The target is a TonB C-terminal domain-containing protein from Carboxylicivirga.

Target sequence: MKKTMLFTLVCVLNLSYLVGQEDAAFIKARFDGNINKHFATRIKIPIDVTENYIQGNTVISFKLSKDGEISSVVVDENSHVSIAEQALSILKSTEGRWRPTQVNNEPIDFVYKIVINNKVYSGPPPAKSESIVLKEKSEKKIEKEQYEKALRYIDKAIKLDLYKPPYYKIRSQIYTLLNMPNESEKDRLRAMRYEKEIITIVNVSSYKIVTTRRIG

Starting minibinder: MSKKTAKSLAVQYIMLLMEIAEIKKKIKNIGNGDDDKEDKRDLKFLLLYSQINASVMRRQLEKYKREAKQ

The two are predicted to dock like this:
């Protein structure tokens, strides 16, 4: 069973990669413009989000038809009701501006996600996000063949930014180097799913000055 | 498309159909715990993606058969 199950899994995965390469004509839906900027410039962070340190992801799912029409809009995750309501309104403003998904030059229906990642900082945001720093530390540990340390760094990066396909690709590589093929395959699938279904990750931030009062 | 390419595609198509059946079995057998939710979503997405590719392969093979009759 273990060898037979591994062969079956490997065949599915290898065939999916080969079909994916021949299916290089898989073309994600395209917005007429910059979809990330369209969301990023229109989202207004409410003061209560900043003051109450409300952080997290808002995830909107929608079907884009082969004719470029939006339907079946769902809020999968909600960090704050105002951010979710704005995301829905901004998505509606994109109607008529989409080129549909294509496979081998045929338009198809496909379900997409838009992720809004909201962070609140206790001072000016750093020039480079913490998850990127952790990812870079993980990559350096891979170069030094310190794979358990590399794994710890990429795990932390994923916890900070859950939806970034490159982070799962790196962790998949680390799991392969650690001879953990089942874990490696799960991360490969996760990266593939997020890469194809996520239109954009919109990073929004605000910042609150935290003062320390000295008594004495 | 050449006859050699069409035969290779037909083999890939049959293998993909078998893999789709295996993915369906994995989805049916996966648990329902919190840790299983994303794994289940990954498998359901792989199933969807595989079914789309199979549909494309089927249409390409059907087109080859029609044109080969001429």
């Amino acid at each position: 069973m273990k060898k037979t199950m591994l062969f079956t899994l490997v065949c599915v995965l290898n065939l999916s990669y080969l079909v994916g390469q021949e299916d290089a004509a898989f073309i994600k839906a395209r917005f007429d413009g910059n979809i990330n900027k369209h969301f990023a410039t229109r989202i207004k962070i409410p003061i209560d989000v900043t003051e109450n340190y409300i952080q997290g992801n808002t995830v909107i799912s929608f079907k884009l038809s082969k004719d470029g029409e939006i339907s079946s809009v769902v809020v999968d995750e909600n960090s704050h009701v105002s951010i979710a309501e704005q995301a829905l309104s901004i998505l509606k403003s994109t109607e008529g501006r989409w080129r549909p998904t294509q496979v081998n030059n045929e338009p198809i229906d496909f379900v997409y996600k838009i992720v809004i990642n909201n962070k609140v900082y206790s001072g000016p945001p750093p020039a480079k996000s913490e998850s990127i720093v952790l990812k870079e530390k993980s990559e350096k540990k891979i170069e030094k063949e310190q794979y358990e340390k590399a794994l710890r760094y990429i795990d932390k990066a994923i916890k900070l930014d859950l939806y970034k396909p490159p982070y799962y690709k790196i962790r998949s590589q680390i799991y392969t180097l650690l001879n953990m093929p089942n874990e490696s395959e799960k991360d490969r699938l996760r990266a593939m799913r997020y890469e194809k279904e996520i239109i954009t990750i919109v990073n929004v931030s605000s910042y609150k000055i935290v003062t320390t009062r000295r008594i004495g | 498309m050449s006859k050699k390419t069409a035969k290779s595609l037909a083999v890939q198509y049959i293998m993909l159909l078998m893999e789709i059946a295996e993915i369906k079995k994995k989805i049916k057998n996966i648990g329902n715990g919190d840790d299983d939710k994303e794994d289940k979503r990954d498998l359901k997405f792989l199933l969807l993606y595989s079914q789309i590719n199979a549909s494309v392969m089927r249409r390409q093979l059907e087109k080859y058969k029609r044109e080969a009759k001429q």

All structures and binding effects here are computed, not measured.

## Variant 1

Is there any binding benefit from p.Asp42Gln + p.Phe45Ala in the binder?

None; the pair is a large predicted liability, with no reliable pose. In the binder's second helix, Asp42 forms salt bridges with target Arg190 and Arg193, while Phe45 nestles against target Phe110, Met192, Arg193 and Lys196. Losing the charge, the ring or both could be responsible. The starting design remains the reference, the best so far.

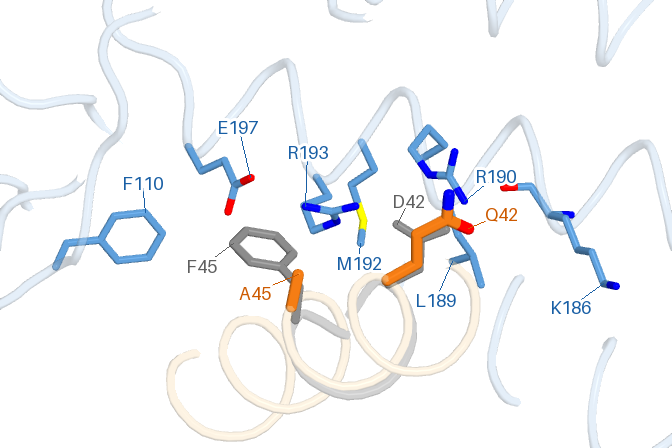
p.Asp42Gln + p.Phe45Ala overlaid near target Phe110, Arg190 and Arg193, with old side chains gray, new ones orange and target residues blue. Only one of the repeated predictions is pictured each time, with dashes for its possible hydrogen bonds; the text follows the consensus of the predictions, so the two can differ.

## Variant 2

True or false: p.Lys26His + p.Val56Ile weakens binding.

True, predicted binding becomes far weaker, and the placement uncertain. First-helix Lys26 only grazes target Leu9, whereas second-helix Val56 rests against target Val103 and Asn104. Isoleucine might crowd that loop, though its effect is not isolated.

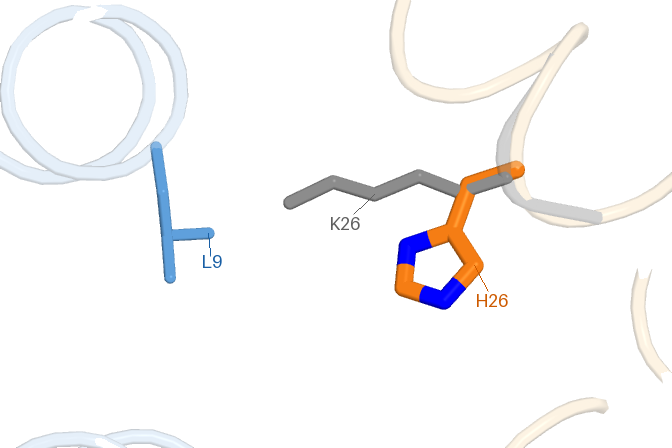
p.Lys26His overlaid near target Leu9.

## Variant 3

Is binding lower or higher after p.Gln12Asn + p.Phe45Asn?

Much lower in the prediction, with no dependable pose. First-helix Gln12 merely brushes target Glu22, so the likelier cause is trading Phe45's broad nonpolar ring for a small amide.

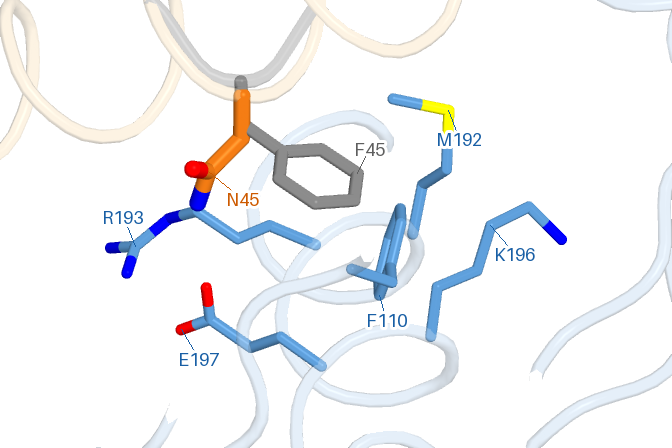
p.Phe45Asn overlaid near target Phe110, Met192 and Arg193.

## Variant 4

Does binding benefit from p.Ile14Leu + p.Glu38Leu + p.Lys65Ala?

Yes, a predicted benefit, and this becomes the reference. Binder positions 14 and 65 make no lasting contact before or after. Position 38, in the second helix, gives up its salt bridge with target Arg193 and only skims target Lys186 and Arg190.

The binder shifts: Tyr49 gains target Phe110, Val56 gains target Glu106, and Gln60 hydrogen-bonds to the backbone of target Asn104. Meanwhile, Leu46 loses target Leu189 and Ile52 loses target Val103. The new fit may explain the gain, but no single replacement can be credited.

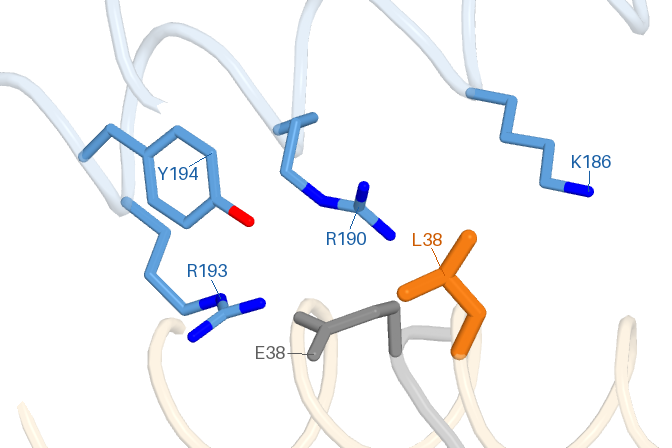
p.Glu38Leu near target Lys186, Arg190 and Arg193.

## Variant 5

True or false: p.Glu19Thr + p.Asp39Thr + p.Phe45Leu weakens binding.

True, it is predicted to be far weaker, without a trustworthy pose. The binder's Glu19 hardly reaches target Leu18, but Asp39 lies against positively charged target Lys186. Threonine removes a complementary charge there, and leucine, though hydrophobic, lacks Phe45's flat surface. Either could matter.

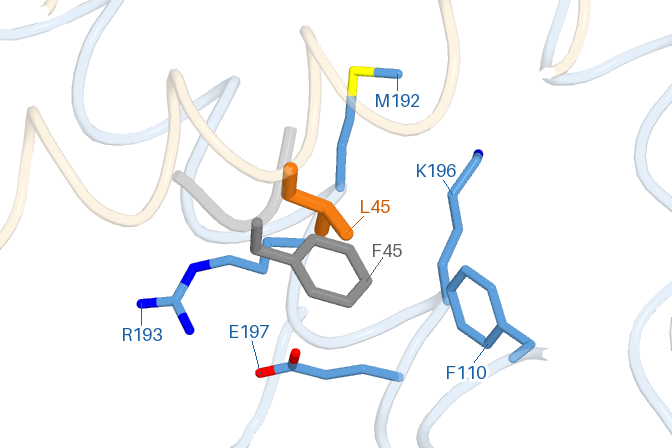
p.Phe45Leu near target Phe110, Met192 and Lys196.

## Variant 6

Is binding lower or higher after p.Val11Thr + p.Glu19Asn + p.Asp35Glu?

Neither; predicted binding is essentially the same, and the reference stays. Binder position 11 remains out of steady contact, 19 swaps a faint touch on target Leu18 for others on target Cys11 and Asn14, and 35 loses its marginal contact with target Lys186. These positions seem peripheral. Elsewhere, binder Arg41 approaches the like-charged target Arg190, and binder Gln60 meets target Glu106.

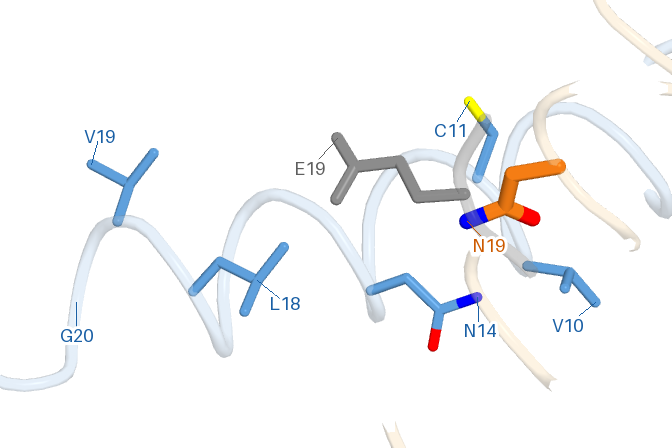
p.Glu19Asn near target Cys11, Asn14 and Leu18.

## Variant 7

Is there any binding benefit from p.Glu19Asn + p.Phe45Asn + p.Asn53Met?

None; the predicted loss is large and the pose unresolved. Binder Asn19 is tolerated in variant 6, and Asn53 only grazes target Ala24 and Val103. Suspicion again falls on removing Phe45's ring.

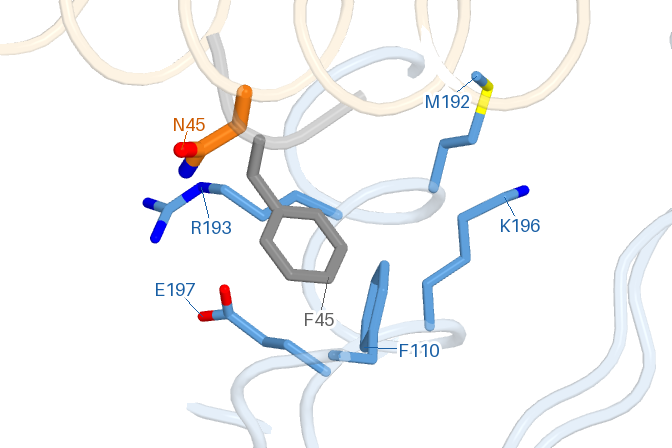
p.Phe45Asn near target Phe110, Met192 and Arg193.

## Variant 8

True or false: p.Asp39Glu + p.Arg41Glu + p.Asp42Tyr weakens binding.

True, modelled binding falls sharply, with no credible placement. Binder position 39 keeps its charge but lengthens beside target Lys186, and 41 reverses charge near target Arg193. Bulky, neutral tyrosine cannot reproduce Asp42's salt bridges with target Arg190 and Arg193, a plausible cause.

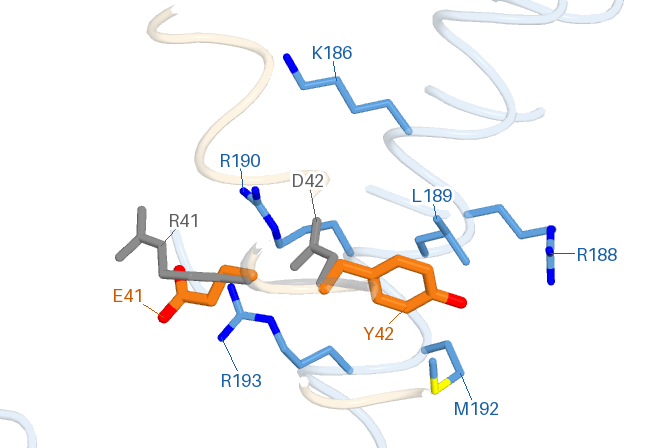
p.Asp42Tyr + p.Arg41Glu overlaid near target Leu189, Arg190 and Arg193.

## Variant 9

Is binding lower or higher after p.Leu9Glu + p.Leu38Tyr + p.Phe45Arg?

Far lower by computation, and no clear pose emerges. Both binder leucines make only glancing contacts. Arginine at 45 would put a positive charge beside target Arg193 and Lys196, probably a poor substitute for a ring resting on them.

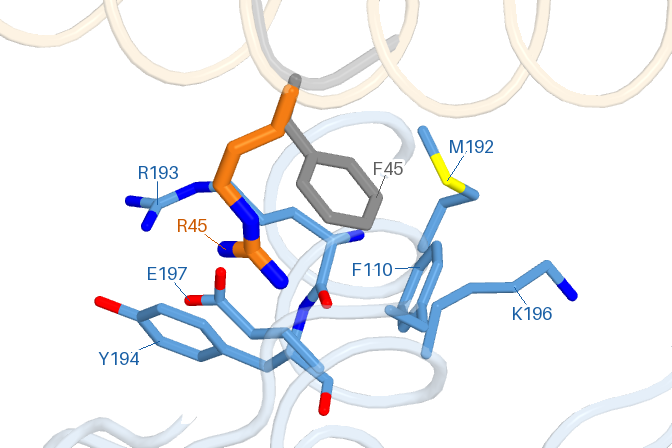
p.Phe45Arg overlaid near target Phe110, Arg193 and Lys196.

## Variant 10

Does binding benefit from p.Leu38Arg + p.Leu43His + p.Phe45Leu?

No, the set is a large predicted liability, leaving the placement in doubt. The binder again loses its Phe45 ring. In addition, Arg38 could repel target Lys186 and Arg190, and polar histidine replaces Leu43's light contact with target Leu189.

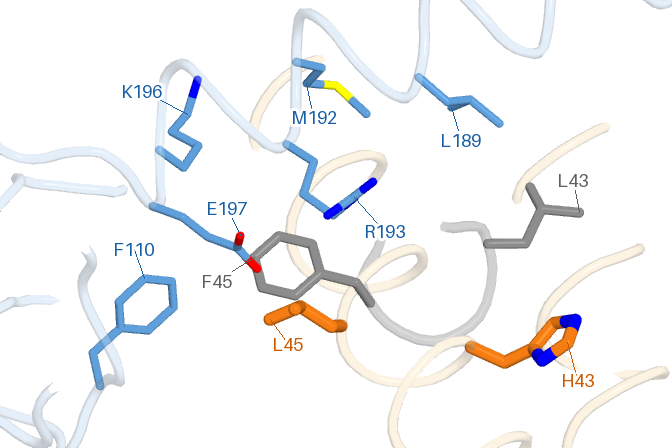
p.Phe45Leu + p.Leu43His near target Phe110, Leu189 and Met192.

## Variant 11

True or false: p.Asp39Thr + p.Leu43Val weakens binding.

True, predicted binding is much weaker, with no reliable pose. The binder loses Asp39's charge beside target Lys186 and shortens the side chain facing target Leu189. Both new residues also branch near the backbone, which may destabilize the helix.

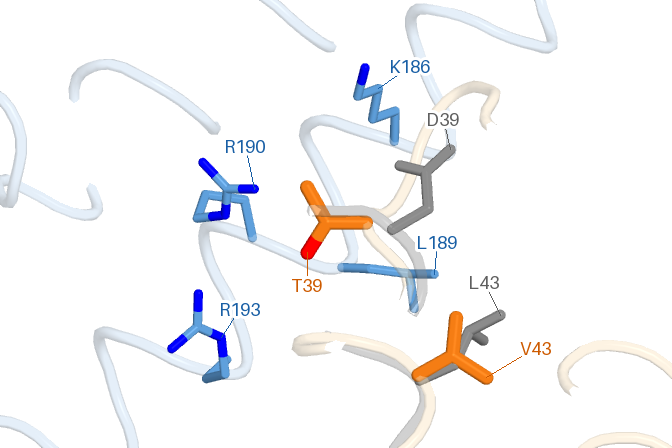
p.Asp39Thr + p.Leu43Val overlaid near target Lys186 and Leu189.

## Variant 12

Is binding lower or higher after p.Met15Lys + p.Met18Ala + p.Gln60Asn?

Lower, in the prediction. First-helix position 15 loses its packing against target Tyr17, while 18 has no steady contact either way. Gln60 hydrogen-bonds to target Asn104, including its backbone, but Asn60 only grazes it, perhaps being too short. The binder shifts, and Tyr49 and Ile52 both leave target Phe110; new contacts elsewhere apparently do not compensate.

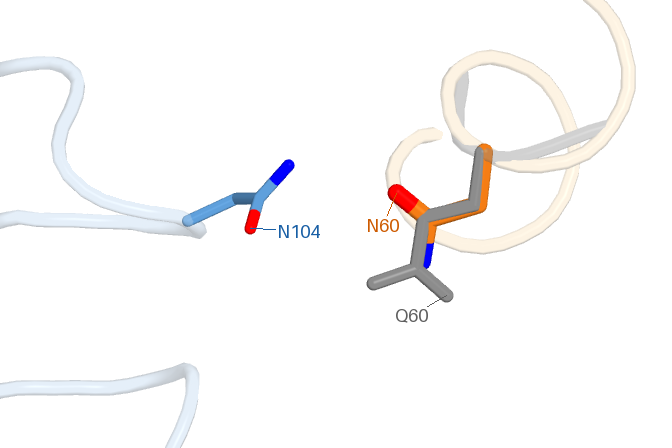
p.Gln60Asn near target Asn104, with the old binder laid onto the new pose.

## Variant 13

Is there any binding benefit from p.Gln12Gly + p.Val56Ala?

No predicted benefit and no harm, so the reference stays. Binder Gly12 just reaches target Leu15. Val56 sits against target Val103 and Glu106, whereas Ala56 only brushes that loop. As the binder shifts, it loses Tyr49's contact with target Phe110 and Gln60's bond to the target backbone. Leu46 regains target Leu189 and Ile52 regains target Val103, possibly offsetting this.

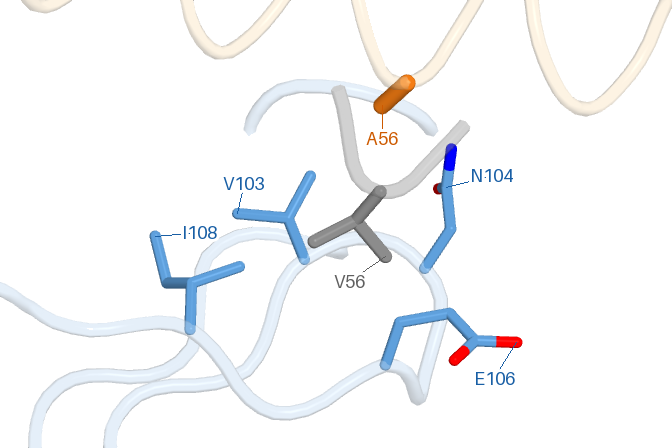
p.Val56Ala near target Val103, Asn104 and Glu106.

## Variant 14

True or false: p.Leu9Val + p.Asp35Glu + p.Met57Ile weakens binding.

True, predicted binding is weaker. All three binder positions lose faint contacts: 9 with target Asn104, 35 with target Lys186, and 57 with target Ala24 and Asn104. The binder shifts, losing Tyr49's contact with target Phe110 and Gln60's bond to the target backbone. Variant 13 tolerates similar losses, so contacts alone do not explain the drop.

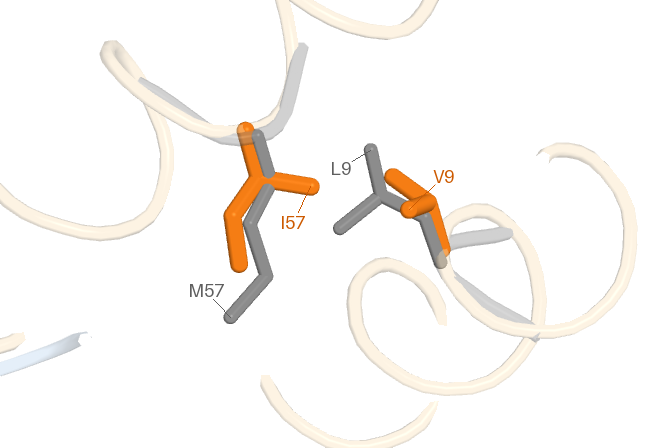
p.Met57Ile + p.Leu9Val, with the old binder laid onto the new pose and no target residue close enough to draw.

## Variant 15

Is binding lower or higher after p.Asp42Leu + p.Leu46Ile + p.Val56Tyr?

Much lower, as modelled, with no dependable pose. Leucine cannot form binder Asp42's salt bridges, isoleucine reshapes position 46's contact with target Met192, and tyrosine may be too large beside target Val103 and Glu106. Any could contribute.

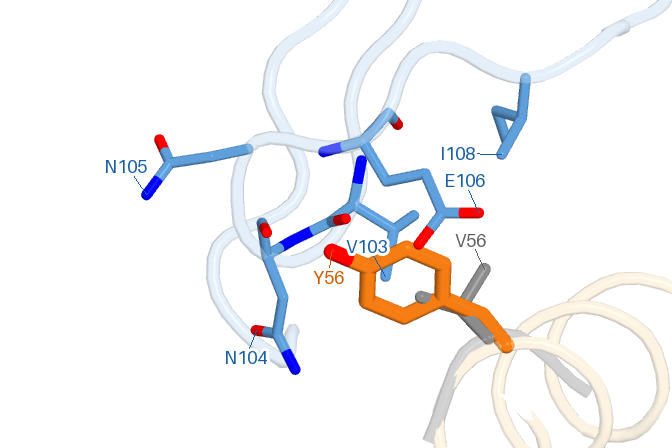
p.Val56Tyr overlaid near target Val103, Asn104 and Glu106.

## Variant 16

Does binding benefit from p.Met15His + p.Tyr49Val + p.Val56Arg?

No, the predicted loss is large and the placement uncertain. Binder Met15 contacts target Tyr17, and Tyr49 spans target Phe26, Phe110 and Lys196, a reach valine probably cannot match. Arg56 might pair with target Glu106, but could equally crowd the loop.

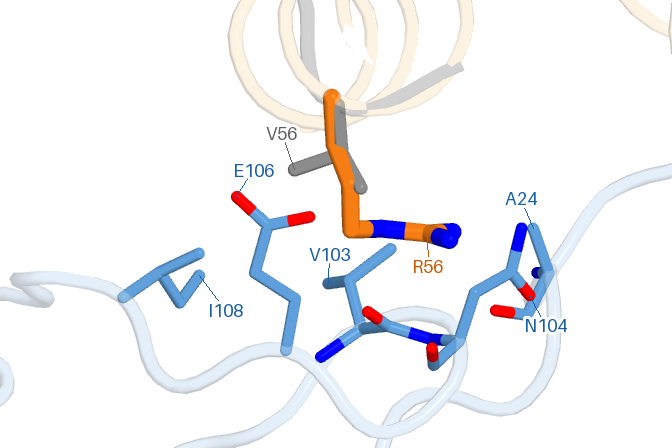
p.Val56Arg overlaid near target Val103, Asn104 and Glu106.

## Variant 17

True or false: p.Arg41Glu + p.Lys69Ala weakens binding.

False, predicted binding becomes stronger, and this is the new reference. Binder Arg41 only brushes the like-charged target Arg193, whereas Glu41 forms a salt bridge with it. Position 69 has no steady contact before or after, so the charge reversal is the likelier, though not isolated, cause. This suggests that variant 8 suffers from its other replacements.

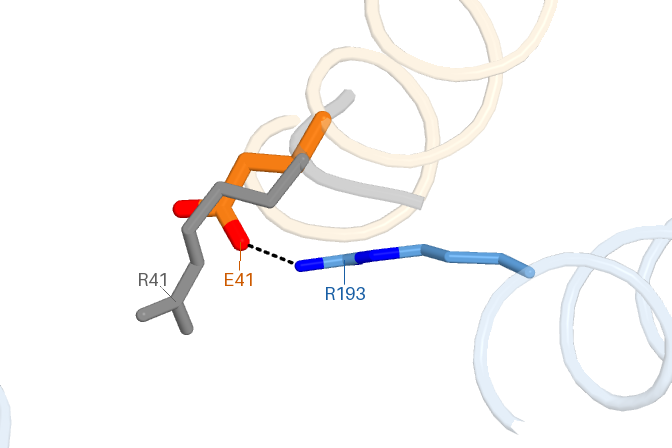
p.Arg41Glu near target Arg193.

## What this target wants

Variant 17 is the best overall, with a confident modelled interface and far better predicted binding than the start. It carries p.Ile14Leu + p.Glu38Leu + p.Arg41Glu + p.Lys65Ala + p.Lys69Ala.

Final sequence: MSKKTAKSLAVQYLMLLMEIAEIKKKIKNIGNGDDDKLDKEDLKFLLLYSQINASVMRRQLEKYAREAAQ

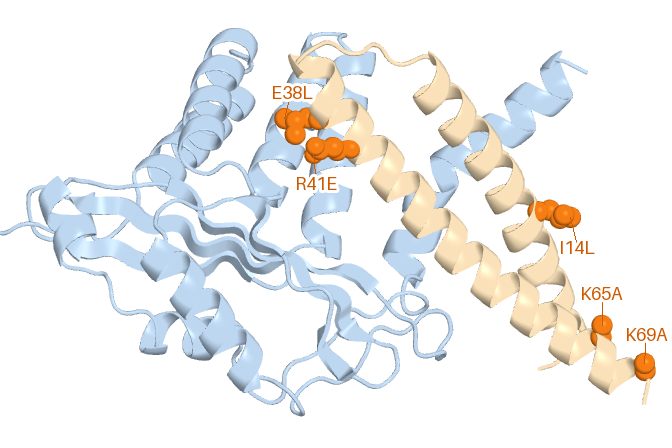
The final complex, with the target pale blue, the binder pale orange and side chains that differ from the start as orange spheres.

The predictions favor an interface carried by the binder's second helix. Acidic Asp39, Glu41 and Asp42 meet the target's positive helical patch of Lys186, Arg190 and Arg193. Binder Leu38 lies against target Arg190, while Leu43 and Leu46 cover target Leu189.

In the middle, they favor the binder's aromatic Phe45 and Tyr49 against target Phe110 and Lys196, with hydrophobic Ile52 on target Ile108 and Phe110. At the target's Val103 to Glu106 loop, they favor a compact binder residue at 56, Arg59 pairing with target Glu106, and Gln60 hydrogen-bonding to target Asn104.

They argue against replacing binder Phe45, Asp39 or Asp42, enlarging position 56, or facing the basic patch with positive charge. Each of these warnings is an inference, because every variant combines replacements.